# Designing a minibinder against OV-16 antigen

Target, OV-16 antigen: MVQKGILQRGEDSTFSPPSTQRSSLSDQLIFPLARDTRRTTSVTPIMSLSDHAEKLSRSLEQAKLVPGSAEPLIPAGFAPTTRLEVSFAGKTVDAGNFFRAGECKVAPSVSFGAEAGASSGASYTLFLTDPDAPTPDNPQFAFWRHWVLPGLQPLSGDAAVAQTKPALTEFLGPGPKDDSKPHRYLFLLYREPEGLDLKKEDVGGEEFVQRRSWKPAEFAEKHGLKLVAANWMTCAGDGWTE

Starting binder: DAEEILELIRALFEYVEDMEKHGMEGGMLEPIRESAEKLYRRLMKNRDKISKKKLKESKERVKKIRETLEILRKKQ

All structures and outcomes here are computed predictions, untested by experiment.

## Trial 1: A11F/Y15M/I32L

In the starting binder, our first incumbent, A11 (helix 1) rests on target V209, while Y15 (helix 1) and I32 (helix 2) rest on target F208. The prediction for A11F/Y15M/I32L against the target: strongly unfavorable.

Binder F11 and L32 keep those partners, and M15 touches target F141, W144, F208 and V209. However, the binder shifts, losing links to target K177, E206 and E207. The reshaped hydrophobic face may seat poorly.

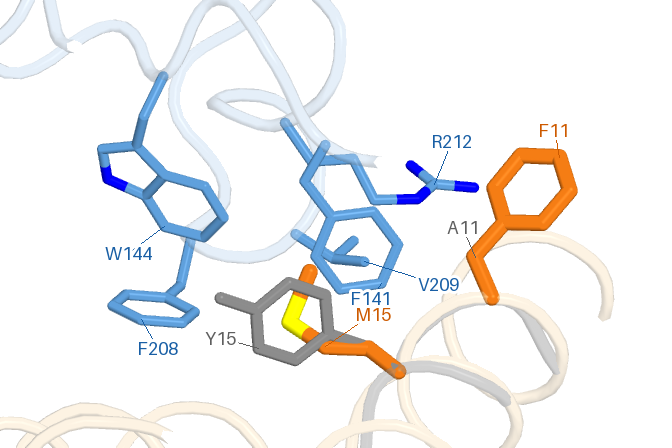
Y15M/A11F near target F141, W144, F208 and V209, with the old binder overlaid on the new pose (old side chains gray, new orange, target blue). Only one of the repeated predictions is pictured each time, with dashes for its possible hydrogen bonds; a bond that most other predictions lack is treated as absent in the text.

## Trial 2: L8I/L12K

On binder helix 1, L8 contacts target Q210 and L12 contacts target V209. If the binder undergoes L8I/L12K, its complex is predicted to form far less readily.

No reliable bound arrangement emerges. Placing a charged lysine against a nonpolar valine is one plausible cost.

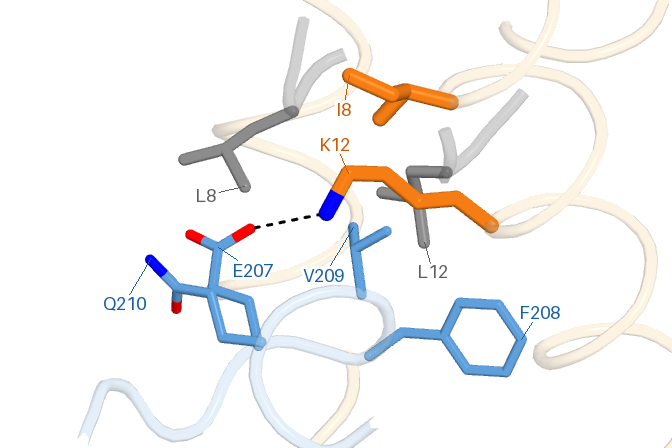
L12K/L8I near target E207, F208, V209 and Q210.

## Trial 3: M24R/S35M

Binder loop residue M24 grazes target D178, and S35 on helix 2 hydrogen-bonds to target E207. With M24R/S35M, predicted binding weakens sharply.

The binder's placement becomes uncertain. Methionine lacks serine's hydroxyl and may be too large for position 35.

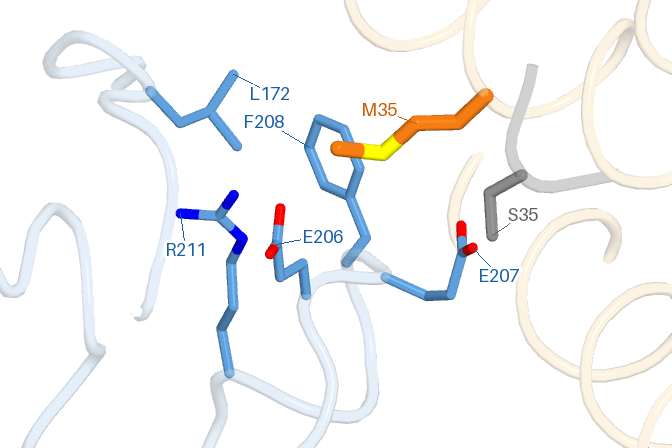
S35M near target L172, E206, E207 and F208.

## Trial 4: E25A/M28Y

In the binder's loop, E25 brushes target G175 and P176, and M28 lies against target L172, G175 and F208. The prediction for E25A/M28Y: favorable. Both substitutions enter the incumbent.

The pose shifts, and binder A25 only grazes target D178. Binder Y28 keeps methionine's partners, adds target P174, and hydrogen-bonds to target H146 and the G175 backbone. A ring that packs while carrying a polar hydroxyl probably suits this site, though neither substitution is tested alone.

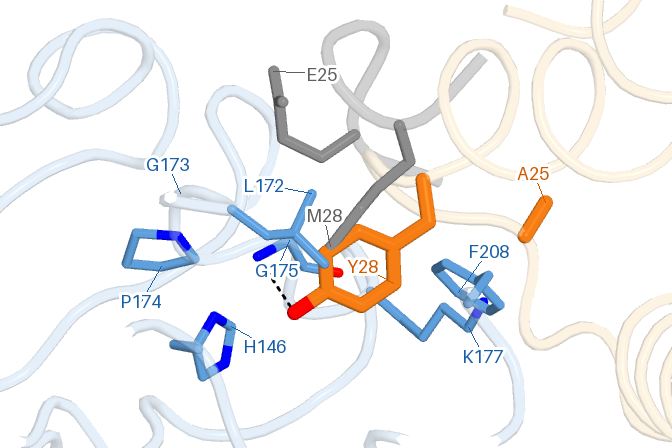
M28Y/E25A near target H146, L172, P174, G175 and F208.

## Trial 5: M24D/A25E/G26D

In the same binder loop, M24 contacts target K177, A25 grazes target D178, and G26 skims target G175 through K177. If the binder undergoes M24D/A25E/G26D, its complex is expected to form about as readily. The incumbent stays.

Binder D24 still touches target K177, while binder E25 and D26 make little or no contact. The new acids form no salt bridge to the target and may remain largely solvated.

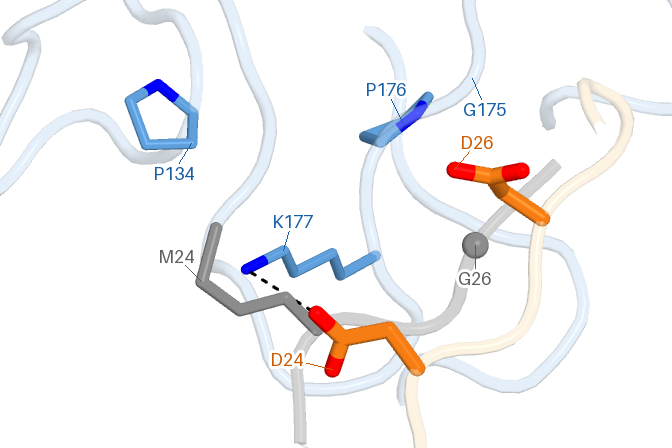
M24D/G26D near target G175, P176 and K177.

## Trial 6: G26W/Y28N/S35K

Binder G26 skims the target loop around P176, Y28 bonds to target H146 and G175, and S35 now only brushes target E207 and F208. With G26W/Y28N/S35K, modelled binding weakens greatly.

There is no dependable structure to interpret. Losing the tyrosine ring could be responsible, as could the added bulk at the other two positions.

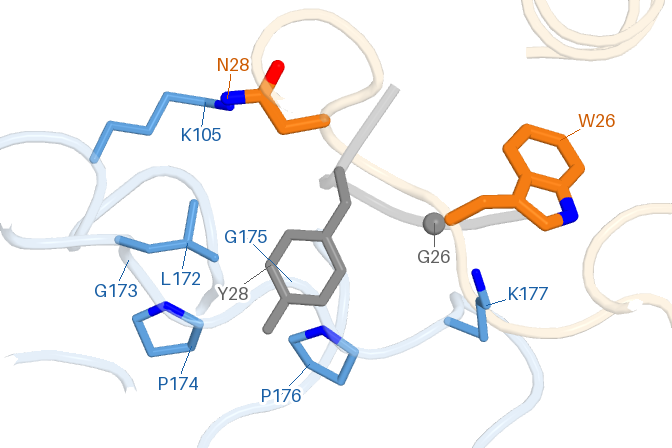
Y28N/G26W overlaid on the earlier pose, near target L172 through K177.

## Trial 7: P31A/K38R/L72F

On binder helix 2, P31 contacts target L172 and F208, and K38 forms salt bridges with target E206 and E207. Binder L72, on helix 3, has no lasting target contact. The prediction for P31A/K38R/L72F: favorable. All three are carried forward.

Binder A31 keeps proline's partners, and F72 stays off the interface. Binder R38 retains both salt bridges and adds a hydrogen bond to the target E206 backbone. Elsewhere, binder Y28 gains target W144, and binder S35 bonds to the target F208 backbone. Arginine's extra hydrogen-bond donors and alanine's preference for helices may both contribute.

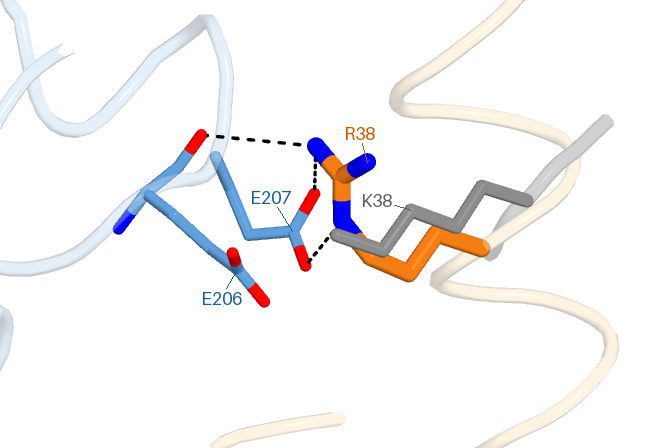
K38R beside target E206 and E207.

## Trial 8: L12Y/G27S/R38K

Binder L12 rests on target F208 and V209, loop residue G27 shares a backbone hydrogen bond with target G175, and R38 engages target E206 and E207. If the binder undergoes L12Y/G27S/R38K, its complex is predicted to form much less readily.

Binder Y12 adds hydrogen bonds to target E207 and the F208 backbone. But binder S27 loses glycine's bond, and K38 keeps only the bridge to target E207. These losses may outweigh the additions.

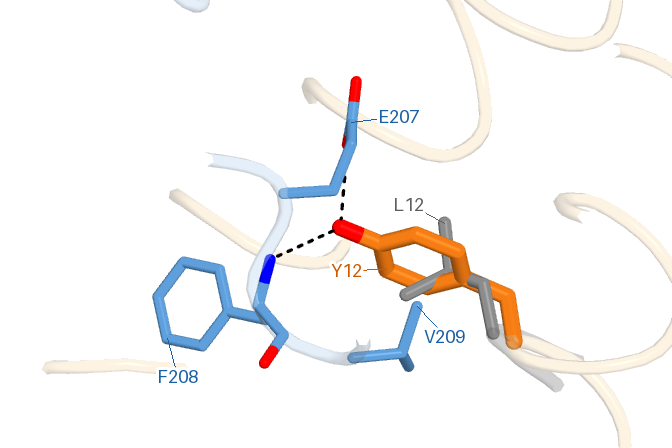
L12Y near target E207, F208 and V209.

## Trial 9: E4I/L8P/L39M

On binder helix 1, E4 grazes target Q210 and L8 rests against it. On helix 2, L39 contacts target E207. With E4I/L8P/L39M, predicted binding holds roughly steady, and the incumbent is kept.

Binder I4 has no stable partner, P8 only brushes target V209 and Q210, and M39 preserves leucine's contact. Tolerance of a helix-disrupting proline suggests that this end of helix 1 contributes little.

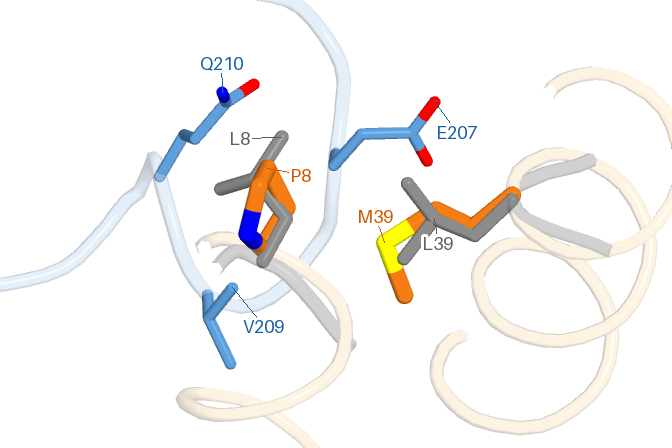
L8P/L39M near target E207, V209 and Q210.

## Trial 10: Y15F/R38M

Binder Y15 lies against target W144 and F208, and R38 pairs with target E206 and E207. The prediction for Y15F/R38M: unfavorable.

Binder F15 keeps both aromatic partners, whereas M38 merely grazes target E207. The lost salt bridges are the likelier cause, since neutral methionine cannot complement the acids.

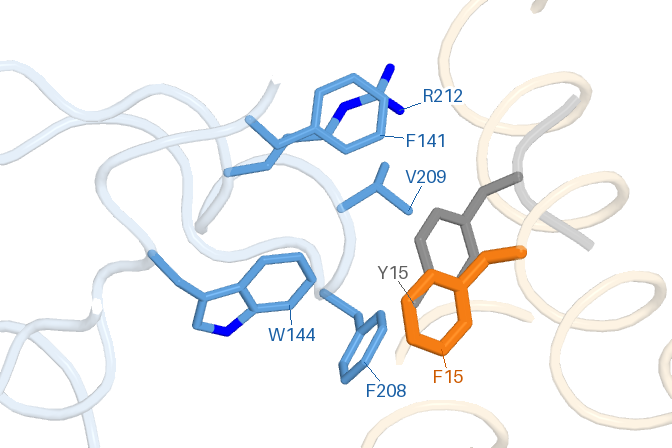
Y15F near target F141, W144, F208 and V209.

## Trial 11: A11L/L39I

Binder A11 touches target V209, and binder L39 touches target E207. If the binder undergoes A11L/L39I, its complex is expected to form about as readily. Neither substitution is adopted.

Both new side chains keep those partners, so these sites seem to accept other aliphatic shapes. Binder R38 loses its bonds to target E206, which suggests those bonds are not essential.

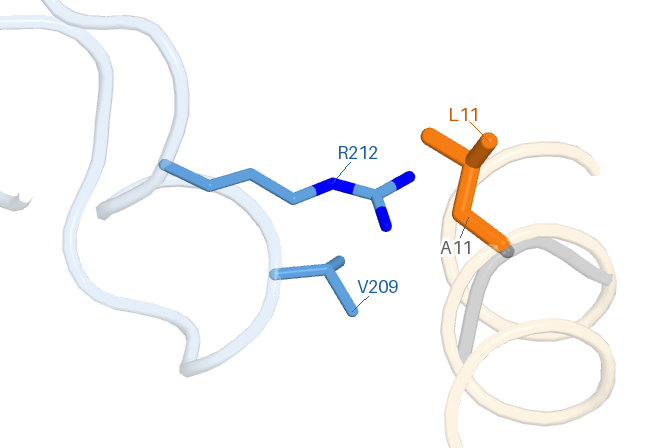
A11L near target V209 and R212.

## Trial 12: G27S/Y28T/S35H

Binder G27 bonds to target G175, Y28 nestles among target W144, H146, L172, G175 and F208, and S35 bonds to target E207 and the F208 backbone. With G27S/Y28T/S35H, computed binding weakens severely.

The binder moves, bringing S27 against target K105. Binder T28 scarcely reaches target G175, and H35 touches serine's partners without its hydrogen bonds. Threonine is probably too short to replace tyrosine, though all three positions lose interactions.

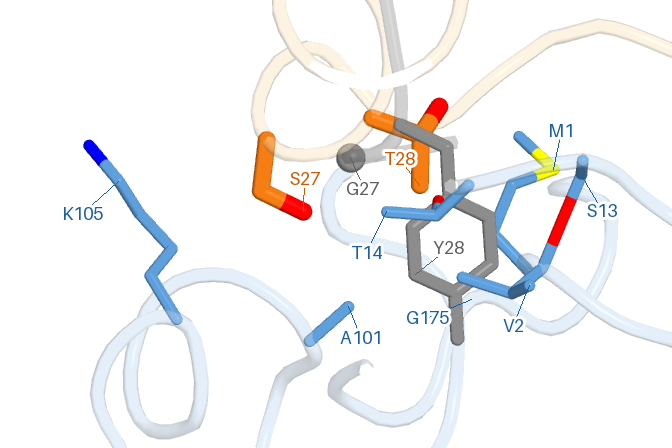
Y28T/G27S with the old binder overlaid on the new pose, near target residues including A101, K105 and G175.

## Trial 13: A11M/Y28S/L39R

Binder A11 contacts target V209, Y28 fills the site beside target H146, and L39 contacts target E207. The prediction for A11M/Y28S/L39R: strongly unfavorable.

The binder cannot be placed reliably. Serine offers a hydroxyl without tyrosine's reach or ring, consistent with a need for a large residue at position 28.

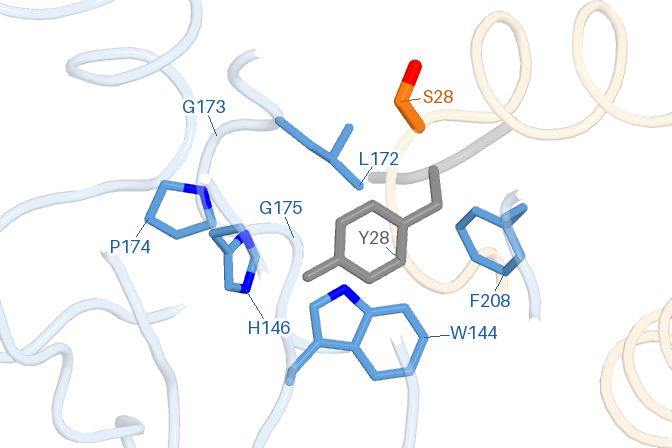
Y28S overlaid on the earlier pose, near target W144, H146, L172, G175 and F208.

## Trial 14: I32Y/R38K/L39Y

Along binder helix 2, I32 meets target F208, R38 bridges target E206 and E207, and L39 leans on target E207. If the binder undergoes I32Y/R38K/L39Y, its complex is predicted to form far less readily.

Binder Y32 still touches target F208 and Y39 hydrogen-bonds to target E207, but K38 bridges only to that glutamate. The pose shifts, and binder Y28 loses its packing against target H146. The bulky new rings may displace the binder.

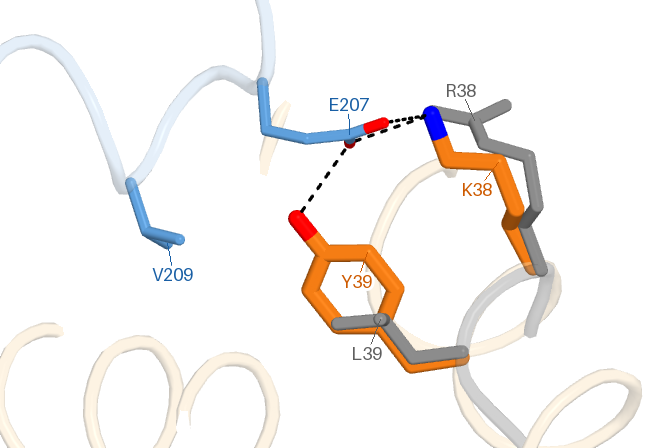
R38K/L39Y near target E207 and V209, with the old binder overlaid on the new pose.

## Trial 15: L12I/S35K

Binder L12 covers target F208 and V209, and S35 bonds to target E207 and the F208 backbone. With L12I/S35K, predicted binding weakens drastically.

No trustworthy pose results. Despite the target's nearby acids, lysine may be too long for position 35, although isoleucine's different branching could also matter.

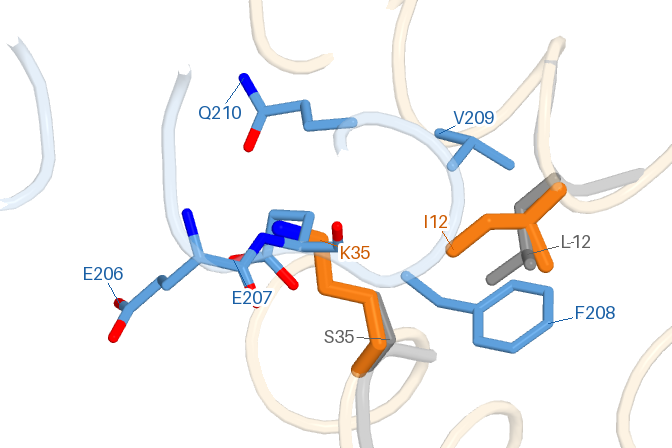
S35K/L12I overlaid on the earlier pose, near target E206 through Q210.

## The final design and what the target wants

The best design carries E25A/M28Y/P31A/K38R/L72F. It is predicted to bind far better than the start, through a confidently modelled interface.

Final binder: DAEEILELIRALFEYVEDMEKHGMAGGYLEAIRESAERLYRRLMKNRDKISKKKLKESKERVKKIRETLEIFRKKQ

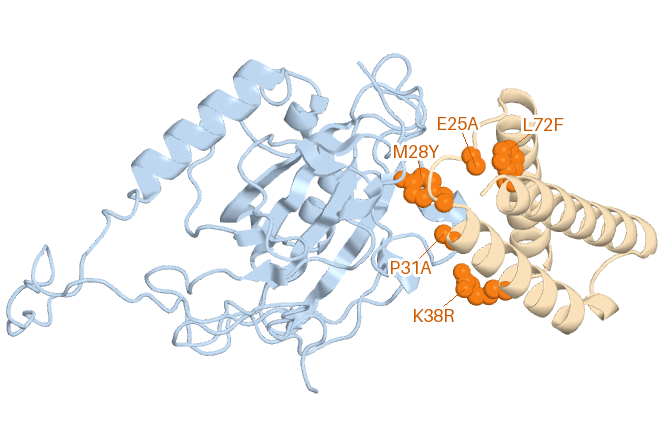
The final complex, with the target pale blue, the binder pale orange and the substituted side chains as orange spheres.

The predictions favor a hydrophobic face around target F208 and V209, supplied by binder A11, L12, Y15, A31 and I32. In the binder's loop, they favor glycine at 27 for its backbone bond to target G175, and tyrosine at 28 for broad packing and hydrogen bonds to target H146 and G175. Near target E206 and E207, they favor a small hydrogen-bonding serine at binder position 35 and positive arginines at 38 and 42, although 42 is never varied.

Binder positions 4 and 8 appear to matter less, and 11 and 39 accept other aliphatic residues. Because substitutions always come in groups, the cautions are inferences: the predictions disfavor designs with a small residue at 28, a large one at 35, serine at 27, lysine or methionine in place of R38, or the tested replacements of L12 and I32.